# Mutating a nanobody against a bacterial PilZ domain-containing protein

The surface this nanobody covers is mostly β-strand: a patch of small and aliphatic side chains, bordered by polar groups and glutamates, on a bacterial PilZ domain-containing protein. All the structures and binding effects here are computed rather than measured.

Target sequence: MERKDKMQDVNSDNISIINKRKNPRVKTSNGVSYVCIDENGNEIEQGMGKTIDISLGGILLKTSVPIESKYILLATIDLKGNVIEIRGKVAYSRKIESGEFLNGIQFLETPERQVKIITEFIKVHRYRQ

Starting nanobody: QVQLQQSGGGLVQAGGSLRLSCAASGRTFRIAVAGWFRQAPGKEREFVGGINLFDGSTTYADSVRGRFTISRDDAKATVYLQMNSLKPEDTAVYYCATSESASYSSLRGSSSIWGQGTQVTVSS

A model of the two together, with the target as the first chain:
Amino acid sequence: MERKDKMQDVNSDNISIINKRKNPRVKTSNGVSYVCIDENGNEIEQGMGKTIDISLGGILLKTSVPIESKYILLATIDLKGNVIEIRGKVAYSRKIESGEFLNGIQFLETPERQVKIITEFIKVHRYRQ
Amino acid sequence: QVQLQQSGGGLVQAGGSLRLSCAASGRTFRIAVAGWFRQAPGKEREFVGGINLFDGSTTYADSVRGRFTISRDDAKATVYLQMNSLKPEDTAVYYCATSESASYSSLRGSSSIWGQGTQVTVSS
């Protein structure tokens, strides 16, 4: 399915649909490792997934199994090849037609350095799209 | 901590094929690259090839390019070395290694983690 967010310049009827997106999302397909986190901060399950899109506020992560934890720790690499960790809250997990799962993840407290890295990553991928 | 358990290997005739496995256990979440090395008797350990676990890209030493393929199974946290068209000079102990840095040179660094080694013997 193509991205649905093309409304802002489609026609004049869409002018009233304001661009309220605080954090624009860019399509990506990047490897992400994760570990599921319980409410006490214990690591319970690990896995790999691929991003579908990313913003400053979160990612949509595709996995082969559902993510059933409330919290998640994500790892990926920055543009220089360093591993970065991002803490998240799982907003939803939904099975799709392929049998895979789409997992909406909201970023939690992210160190300022990692926010800058994510911002730069989004800028680069935005110009590629 | 991460531990690597190797399996596969053995004796095979020249021209044959073999698949080596490197299964990671423990907190594998930060592993960025995995690689294969080999060491023949009396020789230095040499890099065979590697894989970046976040983007899936691979690299190979010239001596094995086109004959060896690295792949992975993320669900099993396992990396494979498929060796085809084997030659007697491929005879060696093969080692897998991992690093938390996306640089293949970091596999030789002090913080890399190594498997126990697997003997491969290719008879003529």

Numbering runs sequentially along each chain, without an antibody scheme.

In the starting model, binder F29 in CDR1 lies against target S33, Y34, V35, L73, L74, A75 and E85. On either side, binder R27 and R30 form salt bridges to target E43 and E85, respectively. CDR2 sets F54 on target V32, A75, T76 and I77, while CDR3 reaches target G81 through A102. All mutations are in the binder.

## Variant 1: D55M

For D55M, the predicted call is far worse than the start. Binder D55 in CDR2 has no stable partner on the target, yet with methionine the nanobody cannot be placed reliably. The contacts do not explain this.

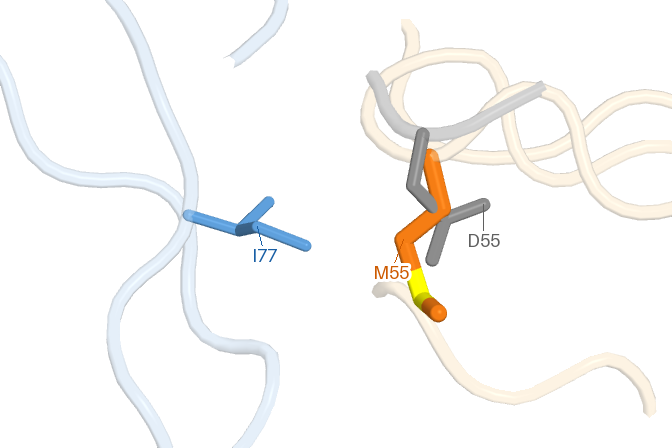
D55M laid onto the earlier pose beside target I77, with the old side chain gray, the new one orange and target residues blue. Each close-up shows one of several predicted models, with close polar atoms joined by dashes; a bond that most other predictions lack is treated as absent in the text.

## Variant 2: A32M

A32M is predicted to render the nanobody far less potent at binding. Binder A32 in CDR1 only grazes target V83, and the mutant has no convincing binding position. There may be too little room for a long side chain.

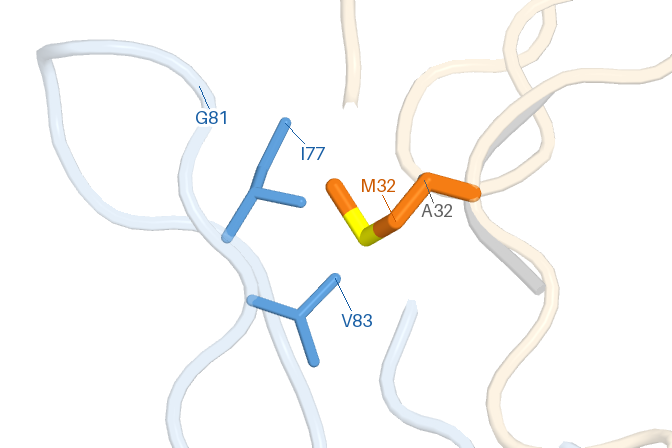
A32M laid onto the earlier pose, with target I77, G81 and V83.

## Variant 3: G26D, T28I and F29V

The G26D, T28I and F29V variant looks, computationally, like a far worse binder than the start. Binder G26 and T28 make backbone hydrogen bonds to target Q46, and F29 spans the hydrophobic patch. After mutation, the docking is uncertain. Valine probably cannot cover what the ring does, but the three effects cannot be separated.

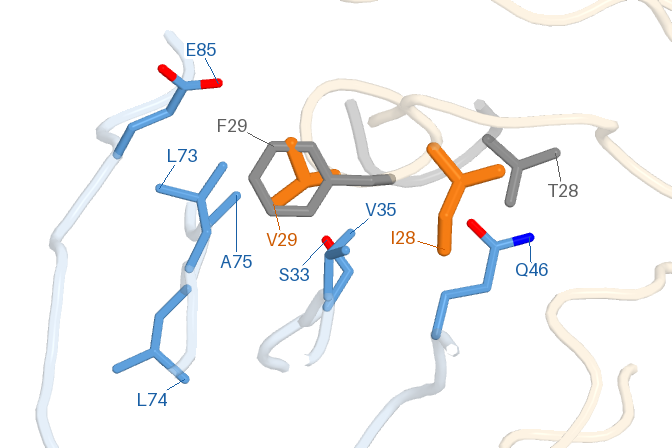
F29V and T28I, with target S33, V35, Q46, L73, L74, A75 and E85.

## Variant 4: F54W

On F54W, the computed verdict is far worse. Besides its hydrophobic packing, binder F54 shares a main-chain hydrogen bond with target G31. Tryptophan yields no dependable complex, suggesting that the larger ring fits this site poorly.

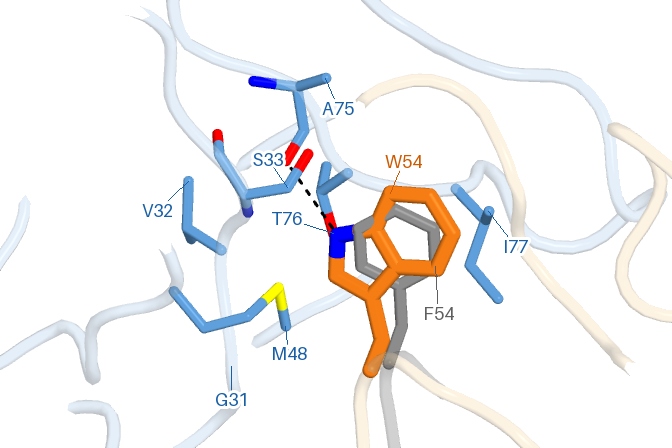
F54W, with target G31, V32, S33, M48, A75, T76 and I77.

## Variant 5: A102G

A102G makes the nanobody a more potent binder in the prediction. Glycine keeps the main-chain hydrogen bond to target G81 and gives up alanine's packing against it. Extra backbone freedom may help CDR3 settle, though this position gains no contact. This becomes the best design so far.

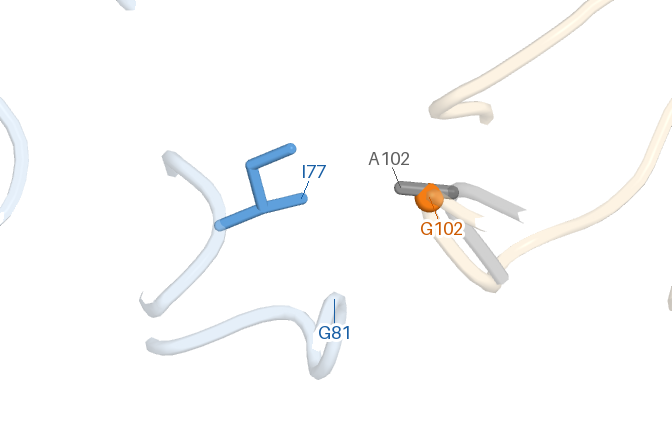
A102G, with target I77 and G81.

## Variant 6: F29P, F54T and D55N

With F29P, F54T and D55N, the model looks like a far worse binder than the best design so far. Both aromatic anchors go, as does the charge on binder D55, which in the A102G design forms a salt bridge to target R128. No reliable arrangement emerges, and any of these losses could contribute.

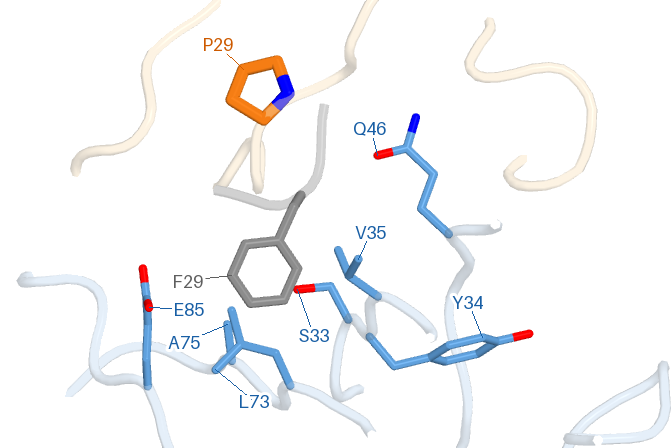
F29P laid onto the earlier pose, with target S33, Y34, V35, Q46, L73, A75 and E85.

## Variant 7: D55M

For D55M on the A102G background, the predicted call is far worse. Here the aspartate both rests against target R128 and pairs with its charge. Methionine cannot form that salt bridge, and the placement becomes uncertain. Charge is an incomplete explanation, since variant 1 fares badly with no bridge to lose.

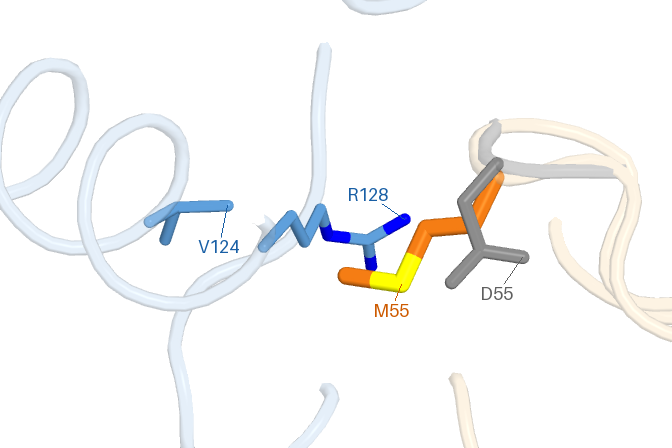
D55M laid onto the earlier pose, with target V124 and R128.

## Variant 8: S99A, G102A and S103D

Together, S99A, G102A and S103D render the binder more potent, by prediction. The restored A102 packs against target I77 and G81 and retains the main-chain hydrogen bond. Binder positions 99 and 103 make no persistent target contact before or after, yet they are now the only differences from the start, so the pair may act through the shape of CDR3. This design is carried forward.

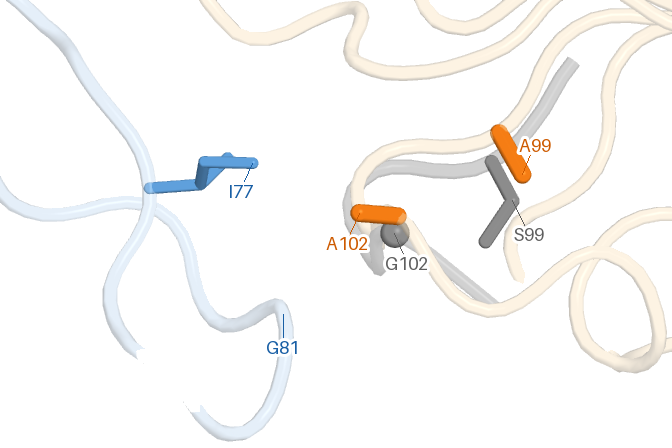
G102A and S99A, with target I77 and G81.

## Variant 9: R27T

The modelled R27T variant looks like a much poorer binder than the best design so far. Arginine lies along target E43 and forms a salt bridge with it, whereas the short, neutral threonine merely brushes target E43 and Q46. Binder T28 also loses its backbone hydrogen bond to Q46, so the arginine probably helps hold this stretch of CDR1 down.

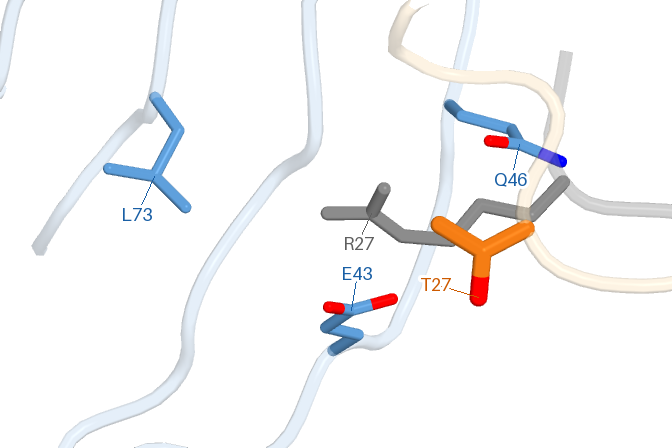
R27T, with target E43, Q46 and L73.

## Variant 10: R30L, S101V and A102R

R30L, S101V and A102R draw a computed verdict of far worse. They remove the salt bridge to target E85 and put bulkier side chains where binder S101 and A102 approach target G81. The resulting complex is too uncertain to read, and no single mutation can be blamed.

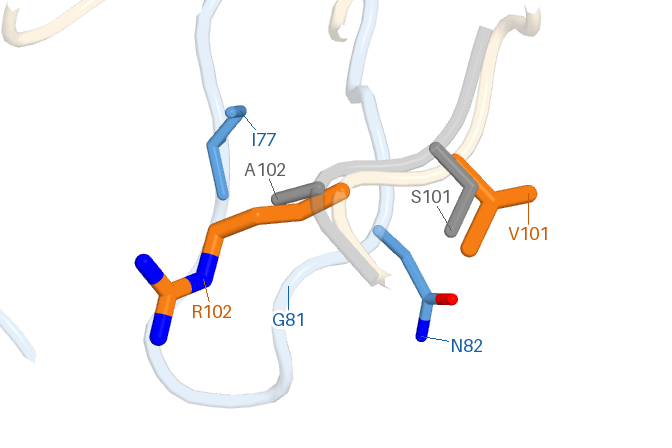
A102R and S101V, with target I77, G81 and N82.

## Variant 11: D55M

D55M, now alongside S99A and S103D, is predicted to make the binder more potent. Methionine trades the salt bridge to target R128 for packing against strand residue I77 and helix residues V124, Y127 and R128. Binder F54 also gains contact with target S33. A flexible, nonpolar chain plausibly suits this largely hydrophobic surface between strand and helix.

This design differs from variant 1 only by S99A and S103D, so the CDR3 background matters, although the contacts do not show how. It becomes the best design so far.

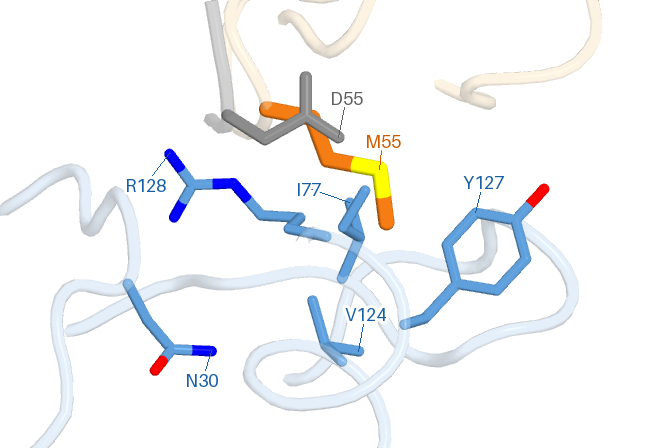
D55M, with target N30, I77, V124, Y127 and R128.

## Variant 12: R30G, M55S and A99T

The R30G, M55S and A99T variant looks like a worse binder in the calculation. Glycine loses the contacts with target V83 and E85, though it gains a backbone hydrogen bond to target S33. Serine leaves the helix and only skims target I77, while binder position 99 still has no steady partner.

Elsewhere, binder F29 loses its backbone hydrogen bond to target S33, binder A102 lets go of target G81, and binder R72 comes near the like charge of target K50. The cost cannot be assigned to one mutation.

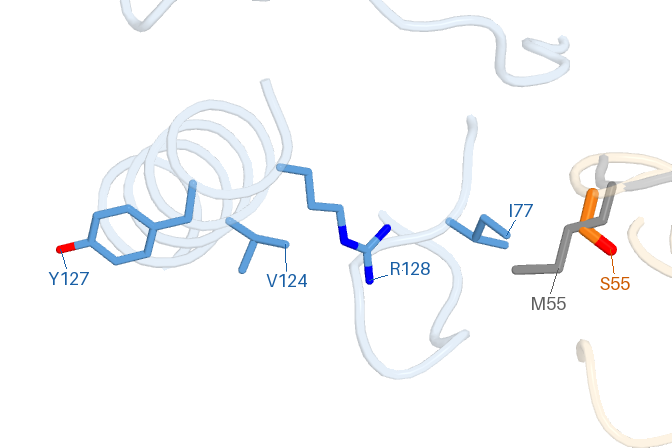
M55S, with target I77, V124, Y127 and R128.

## Variant 13: R30E

For R30E, the predicted call is far worse. Arginine lies on target V83 and pairs with target E85, and with glutamate no trustworthy pose is found. Repulsion between the two carboxylates is a likely contributor.

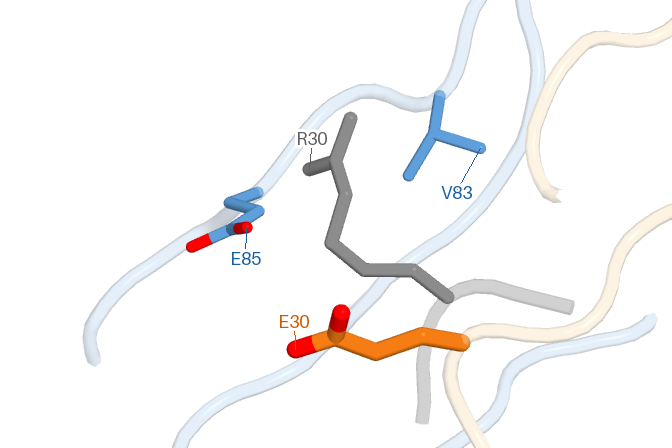
R30E laid onto the earlier pose, with target V83 and E85.

## Variant 14: T28K, F54Y and E100L

T28K, F54Y and E100L are expected to leave the binder far less potent. Beforehand, binder T28 hydrogen-bonds to target Q46, F54 covers target G31 to S33 and A75 to I77, and E100 lightly touches target V83. The mutant has no well-defined placement. Losing threonine's hydroxyl or burying tyrosine's could be costly, but neither is tested alone.

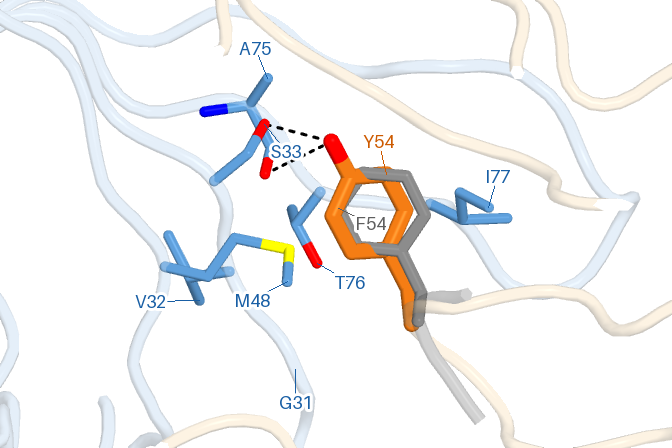
F54Y, with target G31, V32, S33, M48, A75, T76 and I77.

## Variant 15: A32G

As modelled, A32G looks like a far worse binder than the best design so far. Alanine makes only glancing contact with target I77 and V83, but with glycine the nanobody docks differently, leaving this residue just touching target G41. Since methionine also fares badly, alanine may be the size that supports the loop without crowding it.

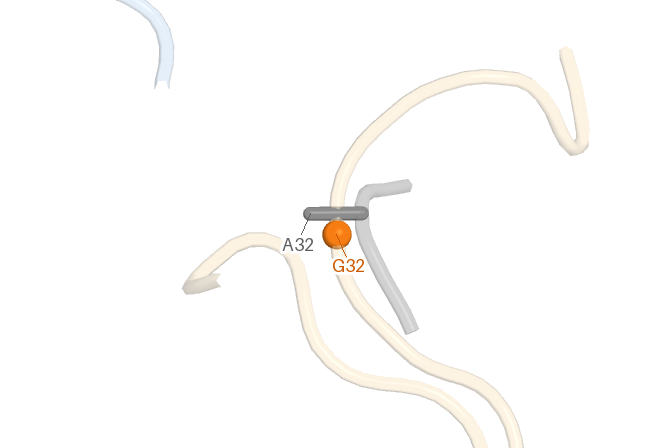
A32G, with the earlier binder laid onto the variant's pose and no target residue near enough to draw.

## Variant 16: R30L

On R30L alone, the computed verdict is far worse. Leucine touches target E85 but cannot pair with its charge, and the packing on target V83 goes. Binder F54 also loses target S33, and binder M55 loses target V124 and R128, suggesting that the arginine helps seat CDR2 as well.

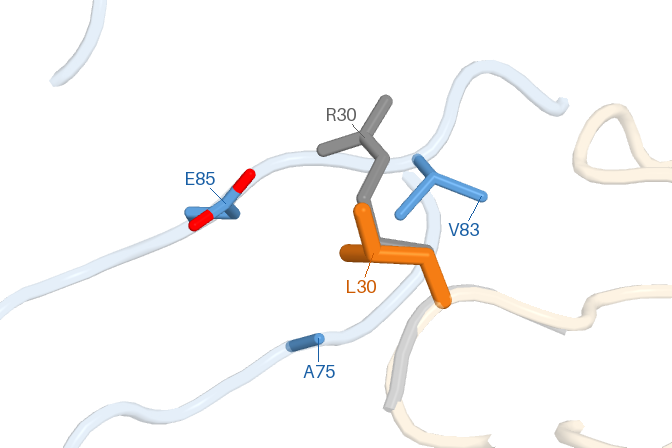
R30L, with target A75, V83 and E85.

## The final design: D55M, S99A and S103D

Variant 11 is the best design overall. It is predicted to bind far better than the start, and its interface is modelled with confidence.

Final sequence: QVQLQQSGGGLVQAGGSLRLSCAASGRTFRIAVAGWFRQAPGKEREFVGGINLFMGSTTYADSVRGRFTISRDDAKATVYLQMNSLKPEDTAVYYCATAESADYSSLRGSSSIWGQGTQVTVSS

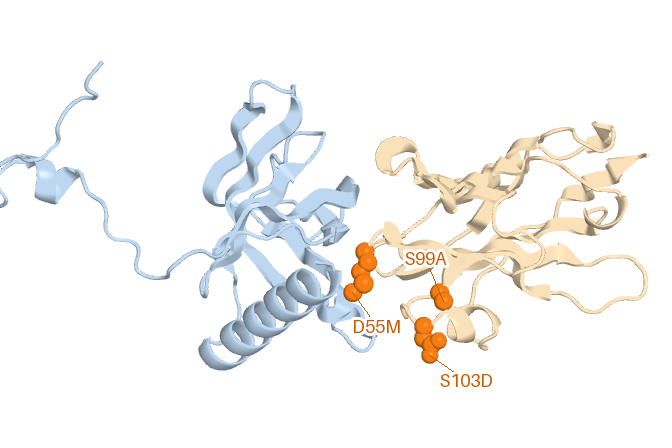
The whole final complex, with the target pale blue, the binder pale orange and the side chains that differ from the start as orange spheres.

## What this target wants from a binder

The predictions favor phenylalanines at binder positions 29 and 54, covering the hydrophobic strands, and arginines at 27 and 30, paired with target E43 and E85. The case for F29 rests on its contacts and on combined mutations. Around this core, the favored design keeps hydrogen bonds from binder G26 and T28 to target Q46, framework D74 against target M48, and a small residue at 102 whose backbone bonds to target G81.

Methionine at binder position 55 extends the packing onto the target helix, but is favored only in the CDR3 background containing A99 and D103. The predictions argue against neutralizing either arginine, reversing the charge at 30, enlarging F54 to tryptophan, or exchanging A32 for glycine or methionine.